The site on the flagellar protein FliT from Paraburkholderia poses a problem of mixed chemistry. A tryptophan and several aliphatic side chains form a greasy surface across helices and a loop, with glutamates and arginines close by. A binder has to cover the nonpolar part without stranding charges away from water or a partner. All structures and binding effects described here come from computation, and none has been measured.

Target sequence: MNKAVDDVLAEIINVSADLRGRLSELDRVECMVDGILSAPWLEQARTIIRTELMLLSRRKQDLLAKLEALRLDTADLALIPVLRREERDHVVLMRNAQRRVARK

Starting binder, an 83-residue minibinder: MSVIEEIAEALGMSEEEARRLMEFVRRLGGMPLARALALAYVAMVVRQAGREPSPELLREIEEALEKLTPRRRRRVEEFMRSR

Each round changes the parent, the best design so far, which at first is the starting binder. Residues belong to the binder unless marked as the target's.

## Round 1

M13S, M31F, L33E and Y41W together are predicted to destabilize the complex severely. No reliable pose emerges, so only the parent's contacts can guide us. L33, in helix 3, rests on target I48 and I49, where a glutamate would probably pay dearly for leaving water. Y41 hydrogen-bonds to target S38 through a hydroxyl that tryptophan lacks. The two loop changes further confound the result.

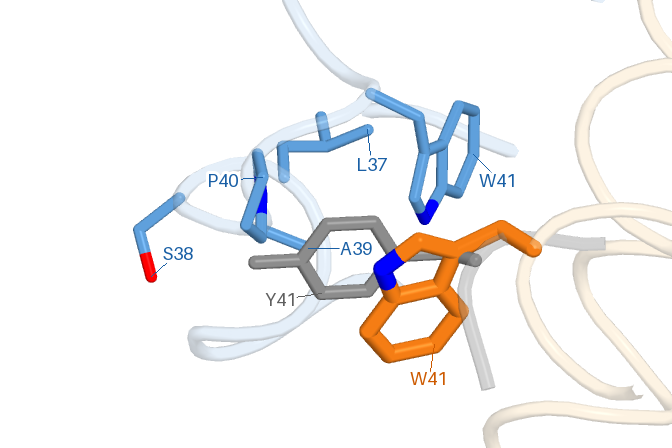
Y41W beside target L37, S38, A39, P40 and W41, with the old side chain gray, the new one orange and target residues blue. Here and below, any dashes link polar atoms that lie close in one sampled model; the description keeps to bonds found in a majority of the models.

## Round 2

With R72M and F79I, both in helix 5, predicted binding is greatly reduced, and the binder cannot be placed with confidence. In the parent, R72 forms salt bridges with target E25 and E52, despite the like charge of target R22 nearby, while F79 lies against target W41 and Q44. Losing either the charge or the ring could be costly.

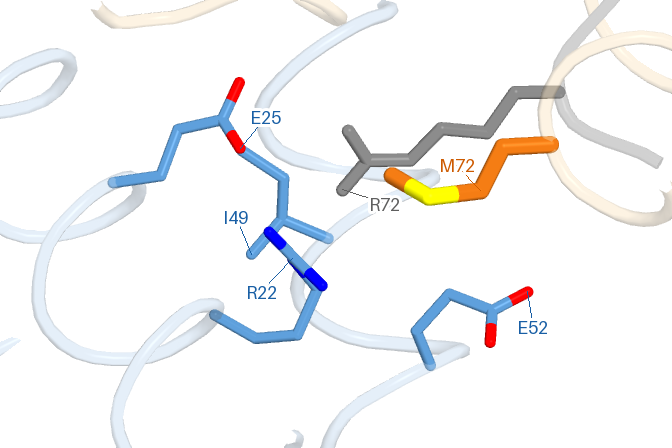
R72M among target R22, E25, I49 and E52.

## Round 3

Combining M13V, L33I, Y41K and V42K is predicted to diminish binding sharply. The new pose is uncertain. The parent's Y41 covers target L37, P40 and W41, and V42 grazes target L37, so the lysines would bring charge to a largely nonpolar patch.

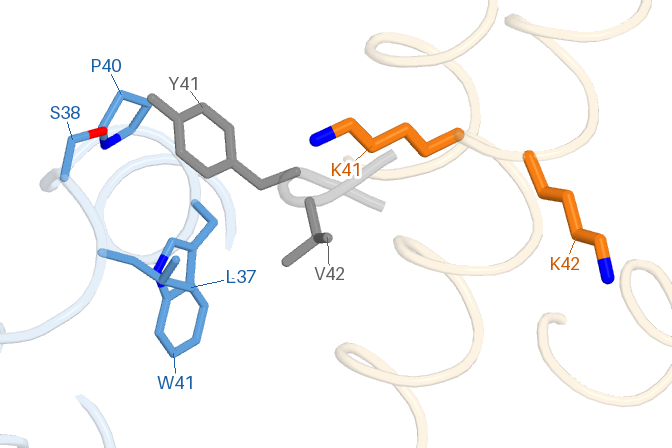
Y41K and V42K, overlaid on the parent's pose, near target L37, S38, P40 and W41.

## Round 4

M31Q with F79I is predicted to destabilize the complex markedly. Here the new contacts can be read. In its loop, M31 touches target R28 and M32, whereas glutamine keeps only target M32. Isoleucine at 79 holds target Q44 but loses target W41. Thinner packing at both positions plausibly explains the loss, though their shares are unknown.

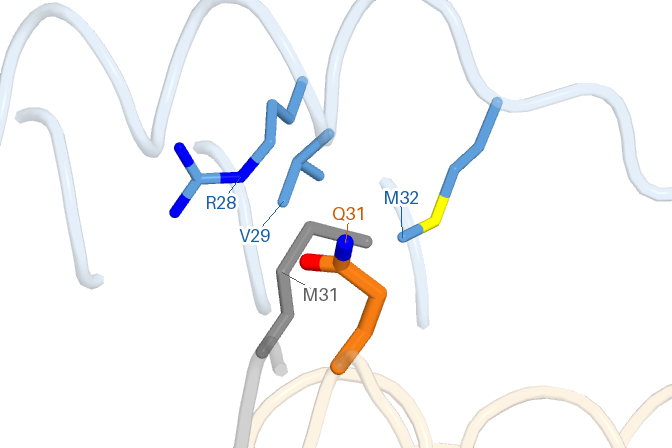
M31Q next to target R28, V29 and M32.

## Round 5

Predicted binding falls steeply with L28Y, A34L, L37Q and Y41V, and no dependable pose remains. All the replaced residues border target W41, with L37 also reaching target Q44 and A45. Adding bulk at 28 and 34, polarity at 37 and a shorter side chain at 41 probably spoils the fit around that tryptophan.

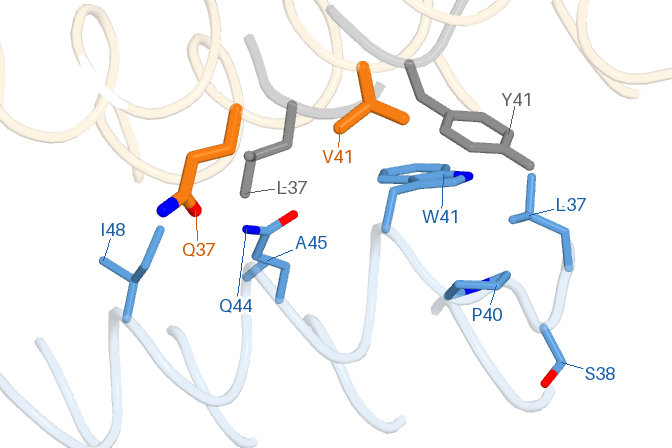
L37Q and Y41V with target L37, S38, P40, W41, Q44, A45 and I48.

## Round 6

The pair L21F and L33K is predicted to diminish binding greatly, leaving the docking in doubt. L21, in helix 2, sits on target I36 and L37, where a rigid ring may not fit. Lysine at 33 would bring a charge to the target's isoleucines, as glutamate would in round 1.

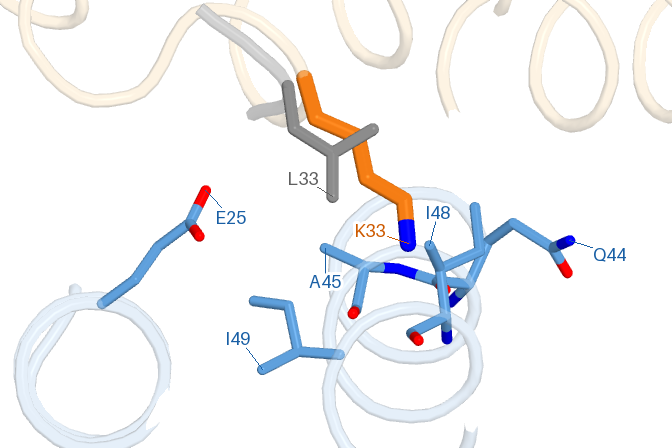
L33K, overlaid on the parent's pose, near target E25, Q44, A45, I48 and I49.

## Round 7

For L33F plus L37F, predicted binding is much reduced. The model finds no convincing arrangement. Both leucines normally lie along the target helix that runs from W41 to I49. Phenylalanine is just as nonpolar, so the result suggests that size and shape matter at one or both positions.

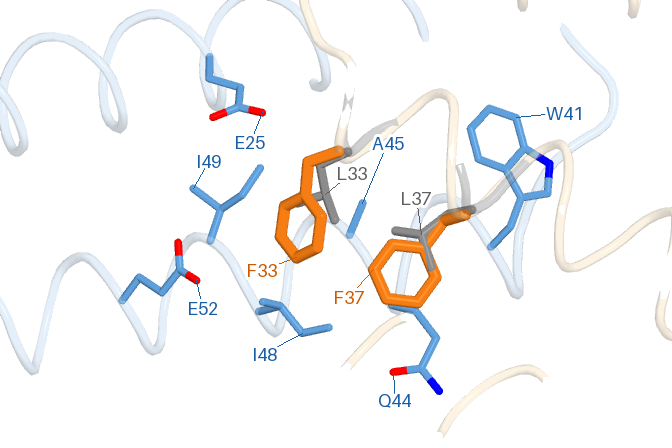
L37F and L33F facing target E25, W41, Q44, A45, I48, I49 and E52.

## Round 8

R72Q and R75K are predicted to destabilize the complex heavily, with no trustworthy pose. Glutamine cannot reproduce the salt bridges from R72 to target E25 and E52. R75 packs against target I48, which lysine's aliphatic stem might also manage, making position 72 the likelier cause.

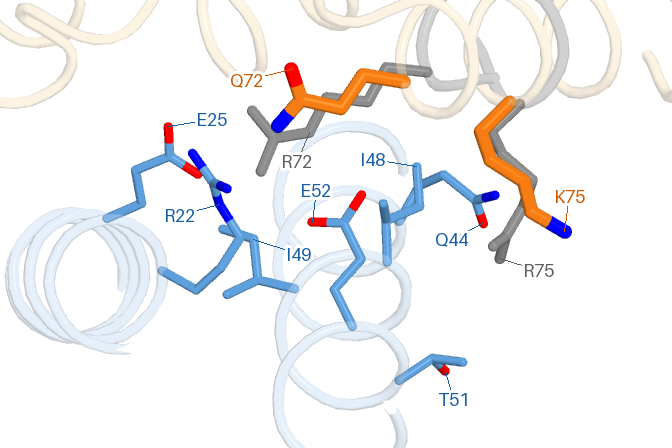
R72Q and R75K near target R22, E25, Q44, I48, I49, T51 and E52.

## Round 9

L33P with Y41F brings a large drop in predicted binding. The pose is again unresolved. Proline lacks leucine's reach toward target I48 and I49 and constrains the backbone of helix 3, while phenylalanine gives up the hydrogen bond to target S38. This round alone cannot separate the two.

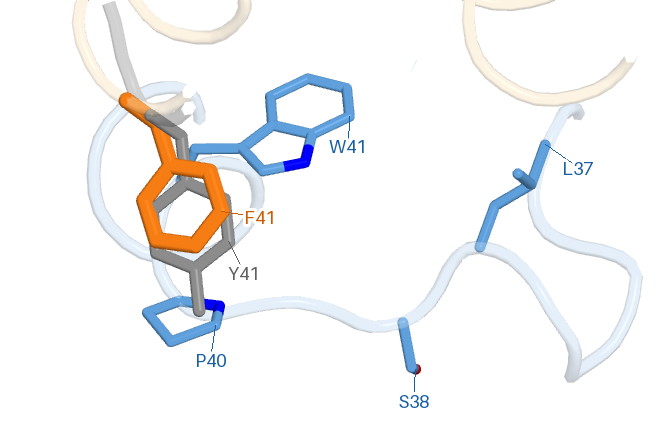
Y41F beside target L37, S38, P40 and W41.

## Round 10

Y41F with V46A leaves predicted binding essentially unchanged, and the parent stays. F41 still covers target P40 and W41, but loses target L37 and the bond to target S38. Position 46 makes no steady contact either way, and M31 picks up target V29. The hydroxyl therefore looks dispensable, which points to proline as the trouble in round 9.

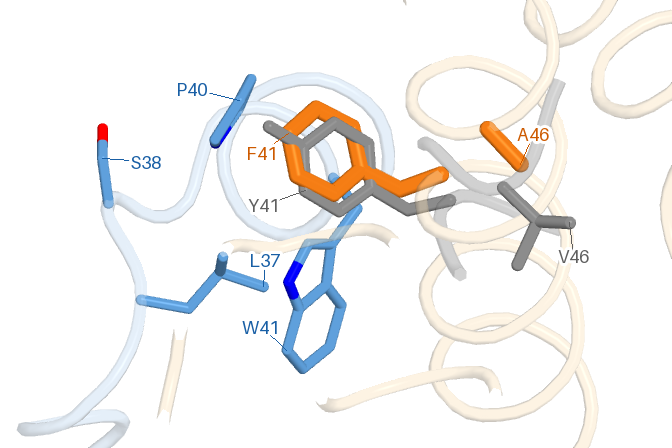
Y41F, from the variant also carrying V46A, with target L37, S38, P40 and W41.

## Round 11

M31W and R75Q are predicted to boost binding, and both enter the new parent. W31 keeps methionine's contacts with target R28 and M32, extends over target E25 and V29, and hydrogen-bonds to that glutamate. An indole suits such a mixed surface, offering a broad nonpolar face and an NH donor. Q75 rests on target I48 just as arginine does. The contacts favor W31 as the source of the gain, but neither change is tested alone.

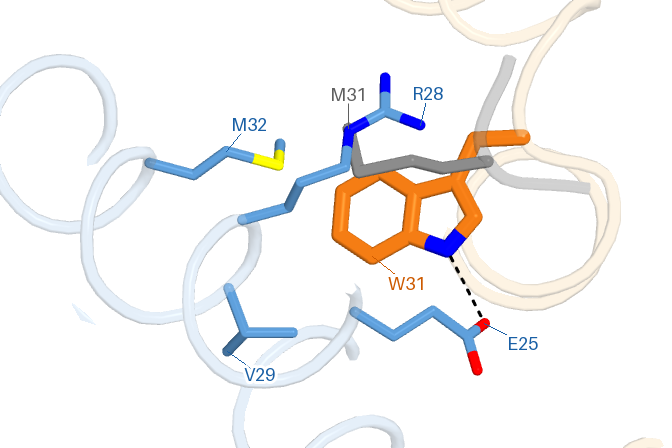
M31W against target E25, R28, V29 and M32.

## Round 12

With L37I, Y41I, R72Y and Q75I, predicted binding is far below the new parent's. No firm pose is available. In this parent, L37 spans target W41, Q44, A45 and I48, and isoleucine's earlier branching may alter that fit. The variant also removes the ring over target P40 and the charge between the target's glutamates.

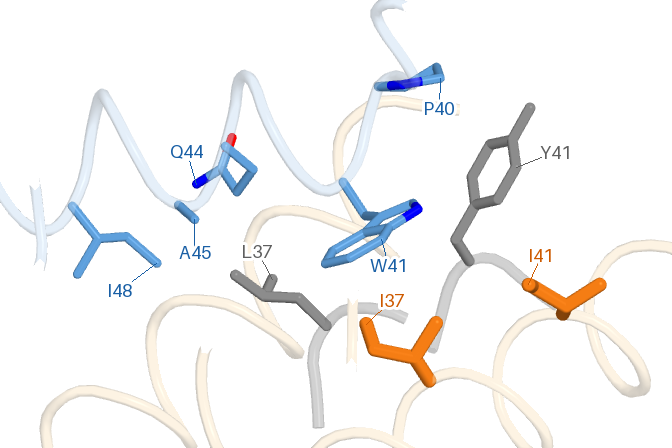
L37I and Y41I, overlaid on the parent's pose, near target P40, W41, Q44, A45 and I48.

## Round 13

The set L33M, A38K, R72V and Q75Y is predicted to destabilize the complex greatly, and its placement is unreliable. A38 sits against target W41, probably with little room for lysine. Valine at 72 cannot form salt bridges. Either could mask the effects of the other changes, both beside target I48.

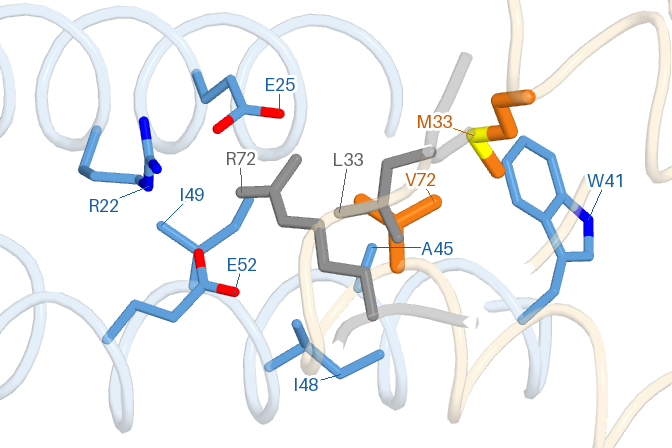
R72V and L33M, overlaid on the parent's pose, near target R22, E25, W41, A45, I48, I49 and E52.

## Round 14

F24Y, W31F, R72K and Q75A are predicted to diminish binding substantially. Without a credible pose, the reasons are tentative. F24 packs against target M32 and W41, where a hydroxyl may be unwelcome. F31 cannot donate a hydrogen bond to target E25, and alanine offers target I48 less surface. Lysine preserves the charge at 72, though it lacks arginine's broad, forked tip.

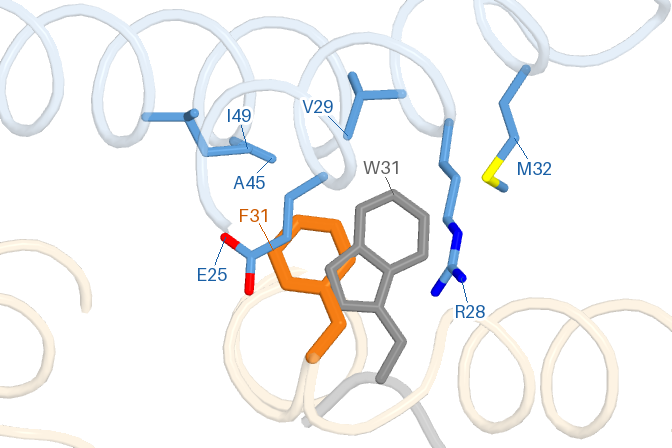
W31F with target E25, R28, V29, M32, A45 and I49.

## Round 15

Predicted binding is strongly reduced by F24M, L33A, A34M and F79Y, with no clear docking geometry. Positions 24, 34 and 79 all adjoin target W41, so its surroundings lose a ring and gain bulk and a hydroxyl. Alanine at 33 would probably also leave a gap over target I48 and I49.

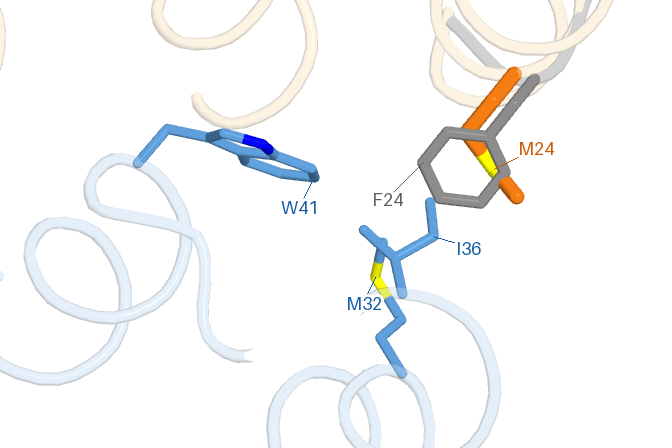
F24M, overlaid on the parent's pose, near target M32, I36 and W41.

## Round 16

Y41M and F79E are predicted to destabilize the complex profoundly. The variant has no assured pose. In the parent, both rings lie against target P40 and W41, and proline and tryptophan are good partners for aromatic faces. A flexible methionine and a charged glutamate seem poor substitutes.

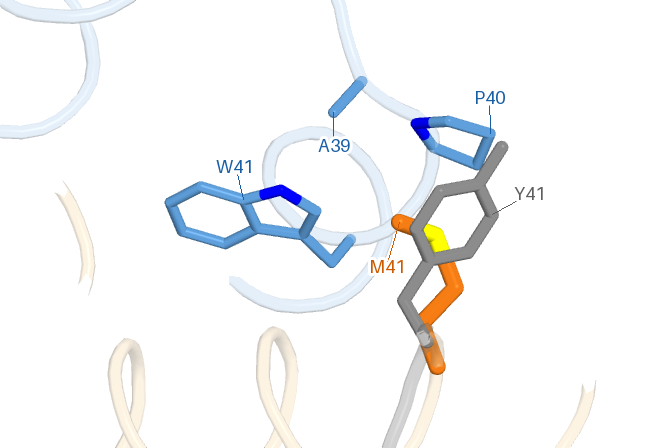
Y41M beside target A39, P40 and W41.

## Round 17

R72F with Q75E is predicted to diminish binding drastically, leaving the pose undetermined. The salt bridges to target E25 and E52 are no longer possible, and a negative charge arrives beside target I48, about a helical turn from target E52. Attraction may thus give way to repulsion.

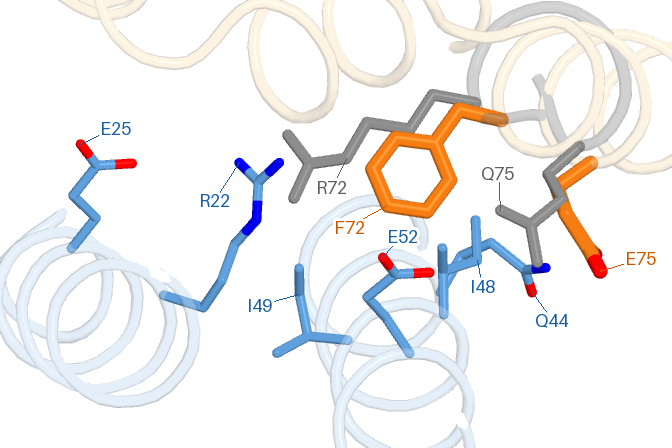
R72F and Q75E among target R22, E25, Q44, I48, I49 and E52.

## Round 18

With V25L, R27S, M44R and A49R, predicted binding is improved, and all four are kept. None of these positions in helices 2 and 3 touches the target steadily in the parent. Afterward, R44 merely brushes target P40, while L28 loses its packing on target W41. The contacts do not explain the gain, although an effect on the binder's own fold is possible.

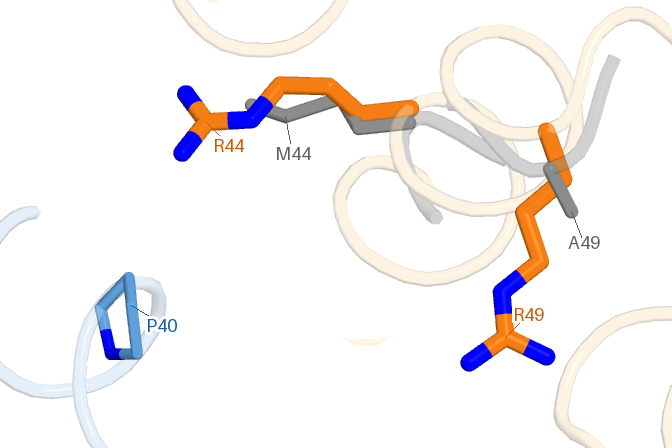
M44R and A49R, with target P40.

## What the target asks of a binder

The best design comes from round 18 and carries V25L, R27S, M31W, M44R, A49R and R75Q. Its predicted binding is far better than the starting binder's, and its interface is modelled with confidence.

Final sequence: MSVIEEIAEALGMSEEEARRLMEFLRSLGGWPLARALALAYVARVVRQRGREPSPELLREIEEALEKLTPRRRRQVEEFMRSR

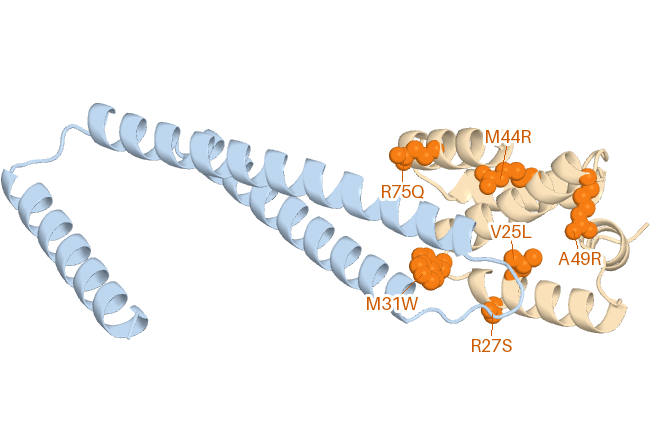
The final complex, with the target pale blue, the binder pale orange and side chains that differ from the start as orange spheres.

The predictions favor a close nonpolar enclosure for target W41, built from aromatic rings at 24, 41 and 79, leucine at 37 and a small alanine at 38. At 41, the ring appears to matter more than the hydroxyl. Leucines at 21 and 33 extend the cover to target I36 and L37 on one side and target I48 and I49 on the other.

At the charged edge, the predictions favor tryptophan at 31, which both packs and hydrogen-bonds to target E25, and arginine at 72, bridging target E25 and E52. Position 75 can pack on target I48 without a positive charge.

They disfavor charges on the nonpolar patch, extra bulk or proline in place of the interface leucines, and loss of the rings around target W41. Every variant that replaces L33, L37, R72 or F79 fares much worse, but each carries other changes too, so these preferences remain inferences.